Side-chain preferences of a minibinder against a viral tail protein

The target was a tail protein from a viral metagenome, possibly a single domain of it.

Target sequence: MVKSVERRYGWETTSFRNKEGVLHNTRGPAIKTDYGGGQWDRTWYASGLRHRAGGPAEENSDGRQWWYTHGKLHRTDGPAVTFPEGNAVGHQFWIDGVPYTKEAFDLQAALMNLQIA

Starting binder sequence: KETYFYDIDIKANSTVRVRLSTDDKVVEGETSAEVKVLFKADGAEYPTPIDHLKFYSKEPIDASYKFSKAGLVIVEFTNEKDKNFTLTIKVR

Co-folded model of the target and the binder:
Amino acid sequence: MVKSVERRYGWETTSFRNKEGVLHNTRGPAIKTDYGGGQWDRTWYASGLRHRAGGPAEENSDGRQWWYTHGKLHRTDGPAVTFPEGNAVGHQFWIDGVPYTKEAFDLQAALMNLQIA
Amino acid sequence: KETYFYDIDIKANSTVRVRLSTDDKVVEGETSAEVKVLFKADGAEYPTPIDHLKFYSKEPIDASYKFSKAGLVIVEFTNEKDKNFTLTIKVR
């Protein structure tokens, strides 16, 4: 993997790319920015697509999260887009790039979990 | 993919409106662009992240931010899928 570091506005962005030149990191985020003062962003990529198993593929220091699988918004055990206030208003539910109401999500997620059993 | 930075000096009690749209086809649920809004108040050591907006549906981004202090607004636009976007930044 090729590591690069870029600085502007007093903040630092680190990125990791595979030999094909696309964002990729199997050991952590493929892009991370340190704004200073405890403020940061992190994004996971696998072979150029936003992706992380077992966690959000993007998160920041204020608690926002986005869950992606192979470039598509996706999460089956909760909202794929979450906000730091813990309020369900504004949270979003996505499975394989398809948006759902909470009610539809609960039904769809339950069906998917039964198939695993 | 291309990232662009726009610096806007603002006076106290300014409102900044950021709009992003495209007529190109986009894939719903895949992020084709994103906009980060940061603010460095006059005298502050570090910028503060204000918002992080993602374009993953056909609906345009249209967001407004009011700043009680004077300072520098930084709008970071990333065109992840090389679509033809229109970005509008207005200050009032």

All structures and changes in binding described here were predicted by computation, and none was checked by measurement.

The first mutant, E34V+D51T, left predicted binding about the same as that of the starting design. On the binder's third strand, Glu34 had formed a salt bridge with target Arg50 while lying near the like-charged target Glu58; valine only grazed Arg50. On the fourth strand, Thr51 replaced a salt bridge to target Arg64 with a hydrogen bond. Lost attraction and relieved repulsion may have balanced out. The starting design was retained.

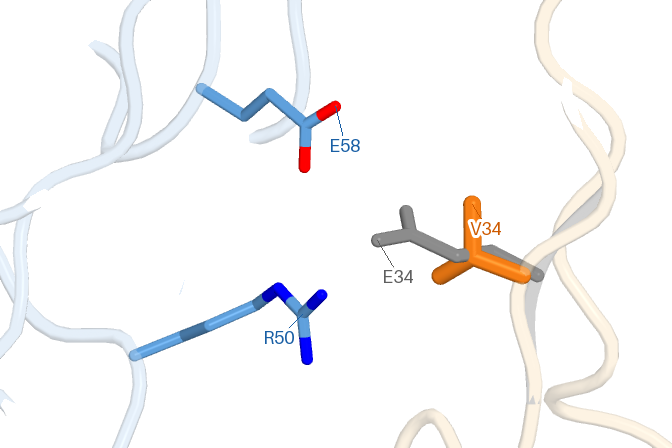
Binder mutation E34V is shown beside target Arg50 and Glu58, with the old side chain in gray, the new one in orange and target residues in blue. The close-ups each come from a single predicted structure, whose polar contacts are dashed; only those that persist from model to model count as bonds in the text.

With K54P+Y56F, the modelled interface improved. Binder Lys54, on the fourth strand, had paired with target Glu58 but sat close to the positive target Arg50. Proline removed both charge interactions and still rested against target Trp66. In the adjoining binder loop, Phe56 kept the tyrosine's packing against target Leu73, Gln92 and Trp94 while giving up the hydrogen bond to Gln92. Nonpolar side chains may suit this largely hydrophobic patch, although neither mutation can be credited alone. Both were carried forward.

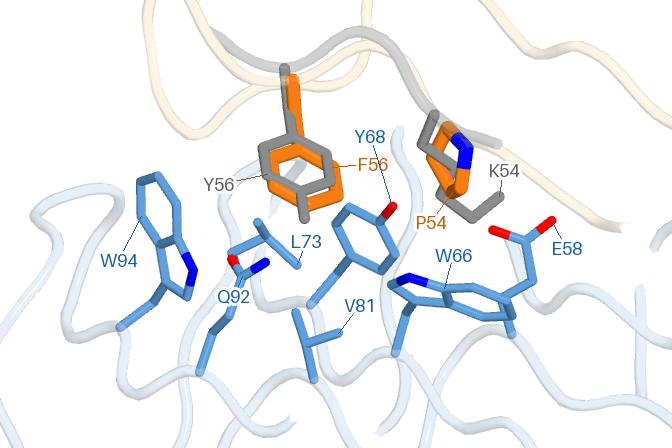
Binder mutations K54P+Y56F are shown with target Glu58, Trp66, Leu73, Gln92 and Trp94.

D7V was disfavored by the calculation and was dropped. Both aspartate and valine at this site on the binder's first strand lay against target Tyr9, so the contacts did not readily explain the result. Asp7 had also hydrogen-bonded to Tyr9 in the starting model, an option that a valine side chain lacks.

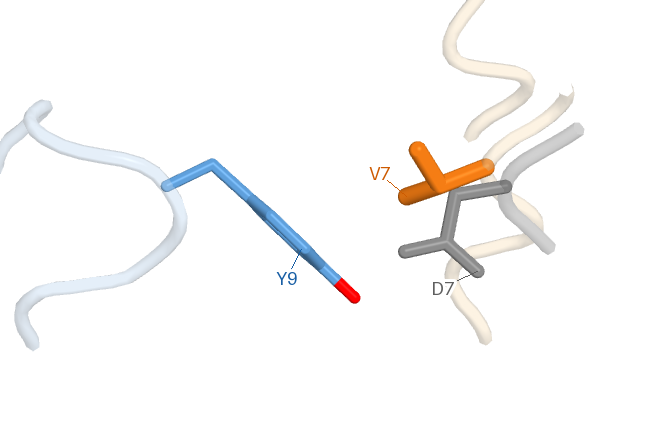
Binder mutation D7V is shown next to target Tyr9.

K1E was predicted to be tolerated, with no clear gain, and was not kept. At the binder's amino terminus, Lys1 had touched target Leu23 and hydrogen-bonded to target Tyr45. Glutamate instead formed a salt bridge with target Arg17, apparently an even exchange.

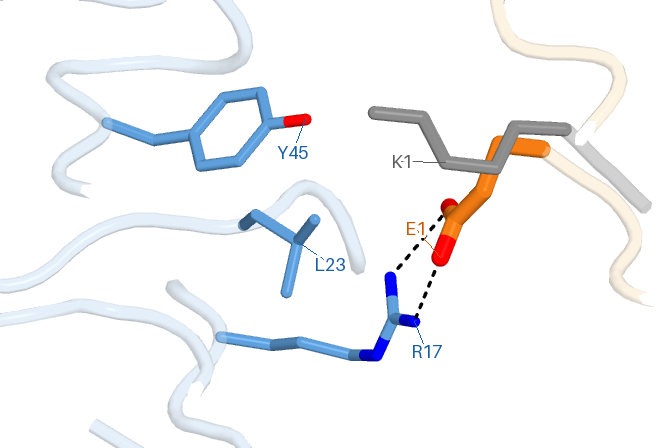
Binder mutation K1E is shown with target Arg17, Leu23 and Tyr45.

Predicted affinity fell with P54I. Isoleucine met target Trp66 as proline had, but packing was lost elsewhere: binder Lys1 against target Leu23, binder Thr31 against target Tyr68, and binder Glu80 against target Tyr45. The bulkier, branched residue may have changed how the binder sat on the target. Proline stayed.

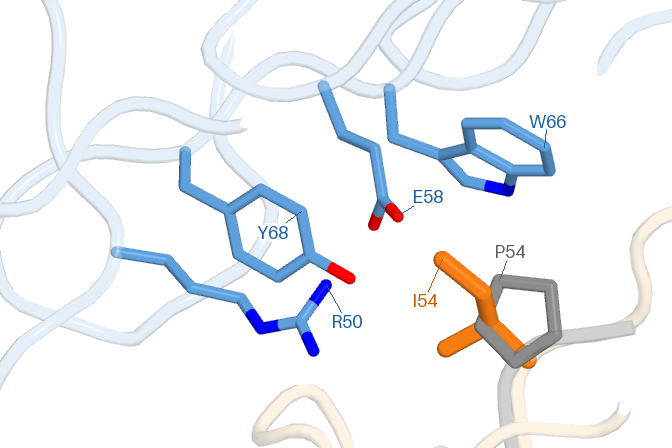
Binder mutation P54I is shown among target Arg50, Glu58, Trp66 and Tyr68.

G29V+F56M was predicted to be severely damaging and was discarded. Binder Gly29 had made a backbone-to-backbone hydrogen bond with target Leu73, a residue also contacted by the ring of binder Phe56. The mutant could not be placed reliably on the target, so its contacts were unknown. Valine may have distorted a loop that needed glycine's flexibility, or methionine may have been a poor substitute for a flat ring.

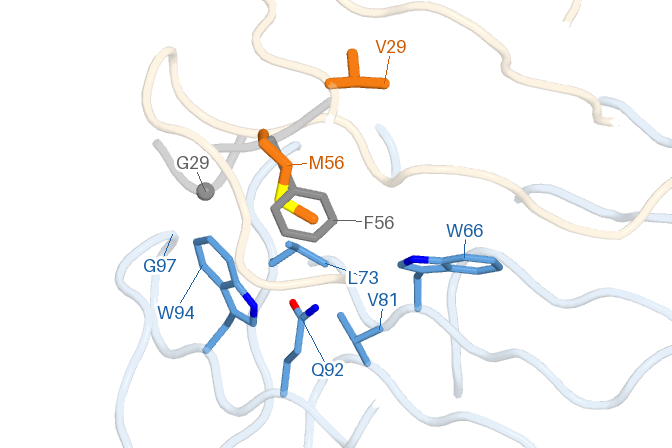
Binder mutations G29V+F56M are shown with target Trp66, Leu73, Gln92 and Trp94.

For E28I+F56D, predicted binding was far weaker, and the pair was rejected. Binder loop residues Glu28 and Phe56 had both leaned on target Trp94, and again the mutant gave no trustworthy bound arrangement. Burying a charged aspartate beside target Leu73 and Trp94 would plausibly be costly, but its effect could not be separated from that of E28I.

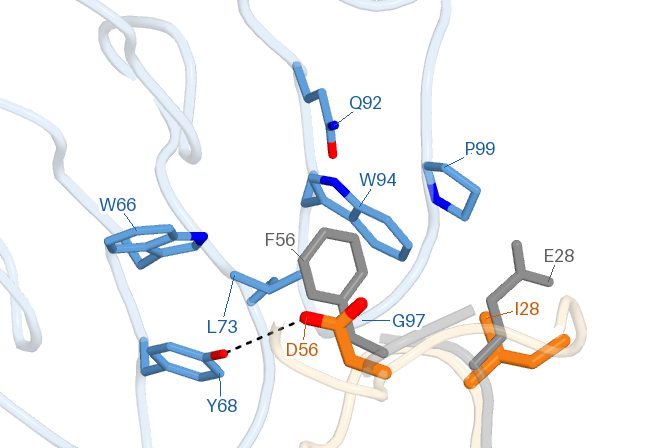
Binder mutations E28I+F56D are shown with target Leu73, Gln92, Trp94 and Pro99.

H52F made little difference to predicted affinity. On the binder's fourth strand, histidine had hydrogen-bonded to target Glu58 and packed against it and target Trp66. Phenylalanine kept the Trp66 contact and reached target Asp41 and Asn60, so new packing may have compensated for the missing bond. The best design so far kept His52.

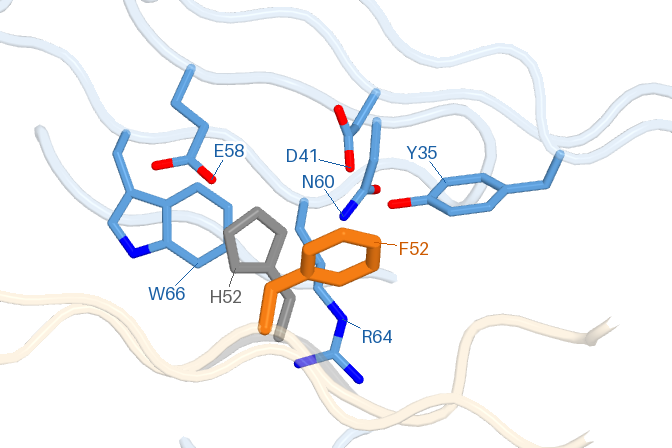
Binder mutation H52F is shown among target Asp41, Glu58, Asn60 and Trp66.

The modelled interface deteriorated sharply with E80H. From a binder loop, Glu80 had made a salt bridge to target Arg50 and had both hydrogen-bonded to and packed against target Tyr45. Histidine touched and hydrogen-bonded to Arg50, but the charge pair and the Tyr45 contacts disappeared, and binder Lys1 and Thr31 also lost packing. A carboxylate able to engage both target residues seemed important, and glutamate was retained.

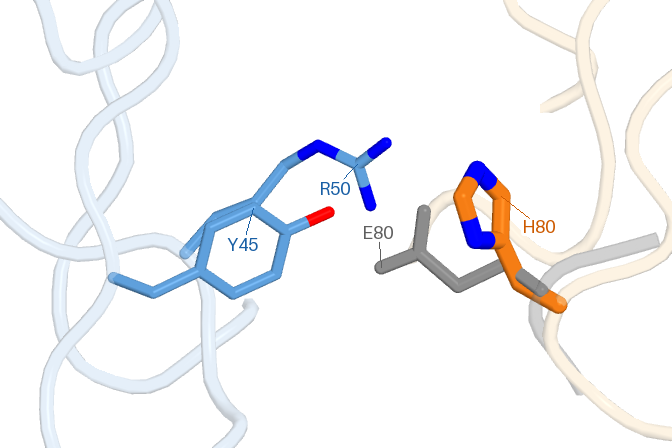
Binder mutation E80H is shown beside target Tyr45 and Arg50.

P47F was favored by the calculation. Proline in this binder loop had contacted only target Trp11, whereas phenylalanine lay against target Tyr9 as well. The larger ring probably covered more of this aromatic surface. Phe47 became part of the best design so far.

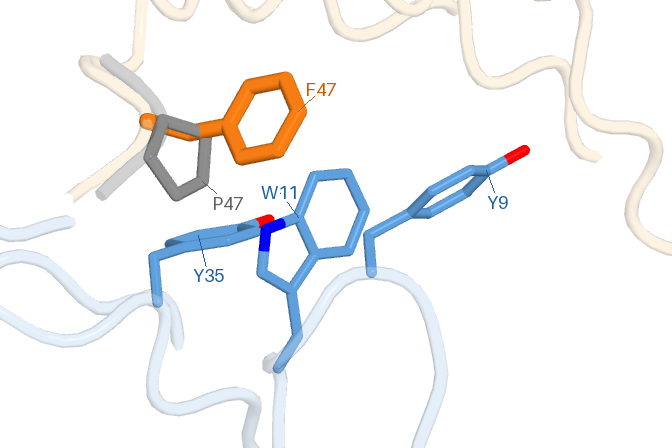
Binder mutation P47F is shown with target Tyr9, Trp11 and Tyr35.

Predicted binding was weaker with E30Y, which was set aside. Binder loop residue Glu30 had rested against target Lys72; tyrosine kept that contact and added target Gly71. The extra contact did not account for the decline. A negative charge may have been preferable near the lysine, although no salt bridge was seen.

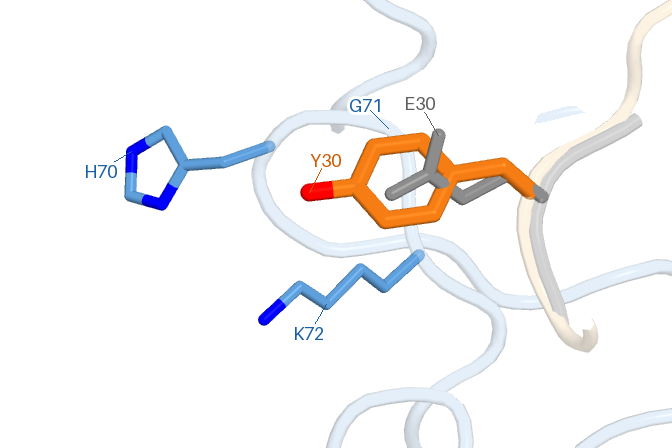
Binder mutation E30Y is shown near target His70, Gly71 and Lys72.

The calculation strongly disfavored D7F+E34Q, and neither mutation was kept. Binder Phe7 still met target Tyr9 but lost the hydrogen bond that aspartate made in the best design so far. Binder Gln34 only brushed target Arg50 and Glu58, giving up the Arg50 salt bridge. Binder Lys1 also lost its hold on target Leu23 and Tyr45, and binder Thr31 its packing against target Tyr68. Either mutation could have contributed, though the earlier D7V result suggested that losing Asp7 was part of the cost.

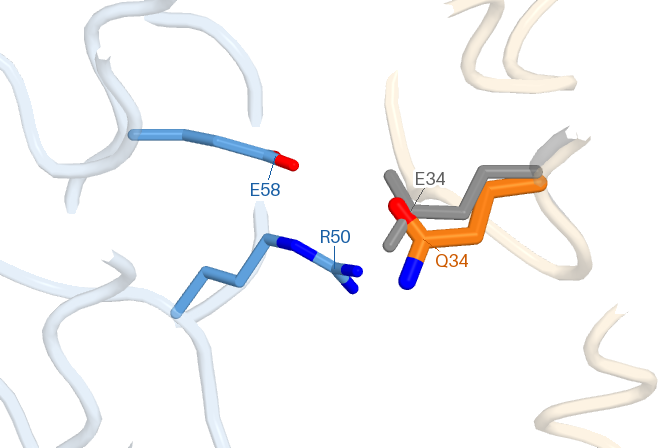
Binder mutation E34Q is shown beside target Arg50 and Glu58.

F47I lowered predicted affinity. Isoleucine stayed on target Trp11 but contacted target Tyr35 instead of Tyr9, and binder Glu80 lost its packing against target Tyr45. Both proline and isoleucine had now fallen short of phenylalanine, suggesting that spanning Tyr9 and Trp11 mattered more than hydrophobicity alone. Phe47 remained.

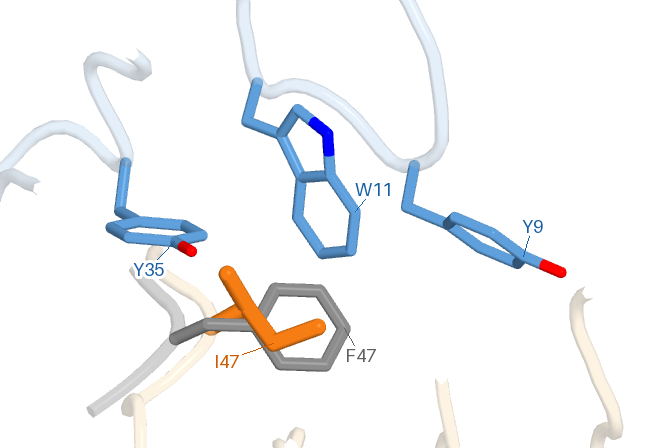
Binder mutation F47I is shown with target Tyr9, Trp11 and Tyr35.

E28F+Y46S was predicted to be damaging and was not adopted. Binder Phe28 touched target Trp94 and Pro99, just as glutamate had. In another binder loop, Tyr46 had covered target Gly36 and Gly37, while serine reached only Gly36. Glycines leave backbone exposed for a ring to lie on, so the smaller residue may have sacrificed useful packing, though the effect of E28F remained unresolved.

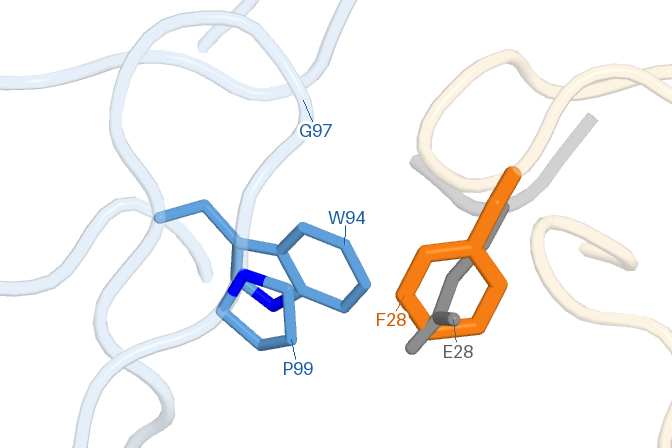
Binder mutation E28F is shown near target Trp94, Gly97 and Pro99.

Predicted affinity rose with K1M, which was carried forward. Methionine preserved the binder's contact with target Leu23 but lost the hydrogen bond to target Tyr45. Since lysine and glutamate had performed alike here, an uncharged, hydrophobic side chain was plausibly a better neighbor for the leucine than either charged one.

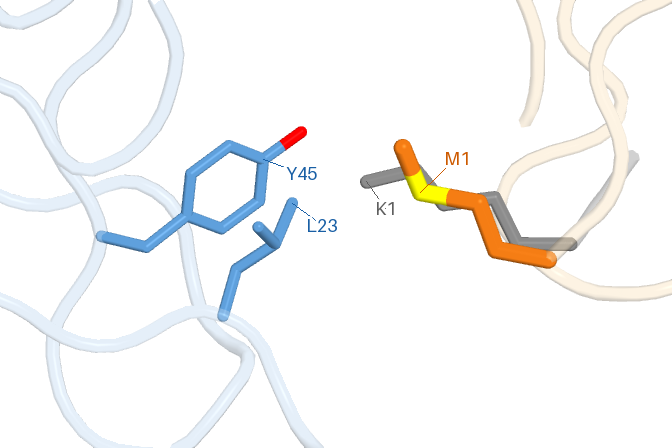
Binder mutation K1M is shown beside target Leu23 and Tyr45.

L38F+F56Y left predicted binding essentially unchanged, so neither mutation was taken up. On the binder's third strand, Phe38 contacted target Trp11 and Tyr35 as leucine had, while binder Tyr56 regained the hydrogen bond to target Gln92. Binder His52 gained a hydrogen bond to target Asn60, but binder Phe5, Phe47 and Pro49 lost packing against target Trp11, Tyr9 and Tyr35, respectively. The larger ring at position 38 may have displaced its neighbors, offsetting the new bonds.

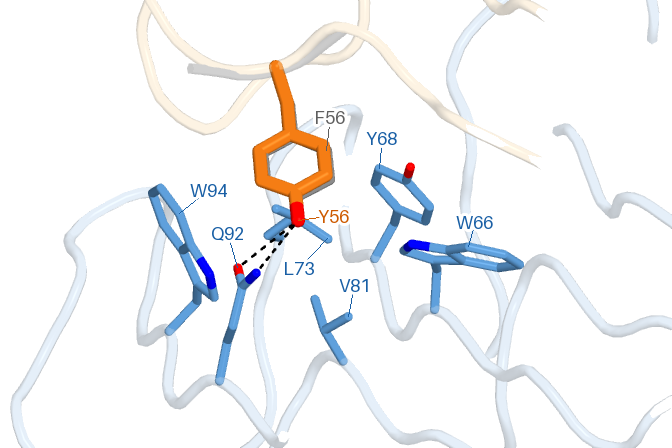
Binder mutation F56Y is shown among target Trp66, Leu73, Gln92 and Trp94.

L38M+E76S was neutral in the calculation and was not retained. Binder Met38 kept the contacts with target Trp11 and Tyr35. On the binder's sixth strand, Glu76 had scarcely reached those residues, and serine made no lasting contact. Binder His52 again gained a hydrogen bond to target Asn60, while binder Pro49 lost its packing against target Tyr35, apparently with little net effect.

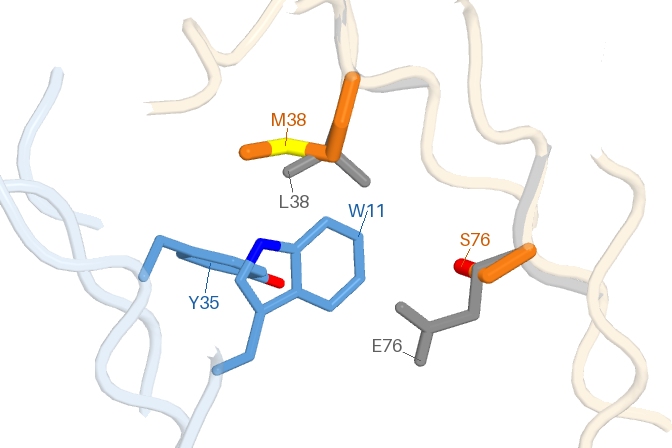
Binder mutations L38M+E76S are shown with target Trp11 and Tyr35.

The best design overall carried K1M+P47F+K54P+Y56F. Its predicted binding was far stronger than that of the starting design, and its interface was modelled with confidence.

Final binder sequence: METYFYDIDIKANSTVRVRLSTDDKVVEGETSAEVKVLFKADGAEYFTPIDHLPFFSKEPIDASYKFSKAGLVIVEFTNEKDKNFTLTIKVR

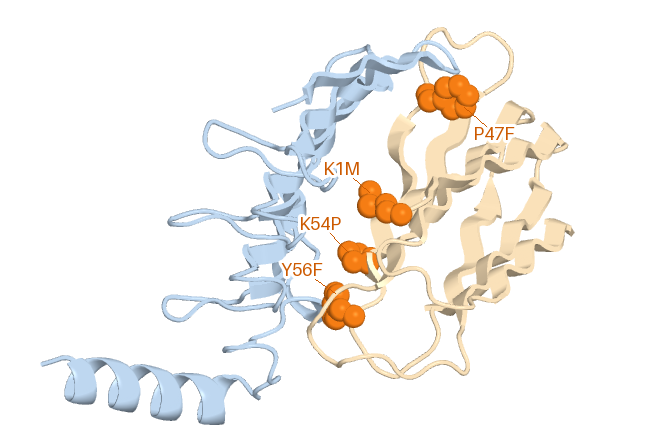
The whole final complex is shown with the target in pale blue, the binder in pale orange and the side chains that differ from the start as orange spheres.

Against this target, the predictions favored a binder that covered two hydrophobic patches. At target Tyr9, Trp11 and Tyr35, they preferred phenylalanine at binder position 47, alongside Phe5, Ile74 and a hydrophobic residue at 38. At target Trp66, Leu73 and Trp94, they favored proline at binder position 54 and an aromatic ring at 56, with Gly29 pairing with the target backbone, although positions 29 and 56 were changed only in double mutants. Binder position 52 accepted histidine or phenylalanine, and methionine was preferred at position 1, beside target Leu23.

Among polar residues, the predictions most clearly favored binder Glu80 facing target Tyr45 and Arg50, followed by binder Asp7 near target Tyr9 and binder Glu30 near target Lys72. They argued against exchanging these acids for the aromatic or nonpolar residues tried, against isoleucine at binder position 47 or 54, and, less certainly, against removing the binder's Gly29 or its rings at positions 46 and 56.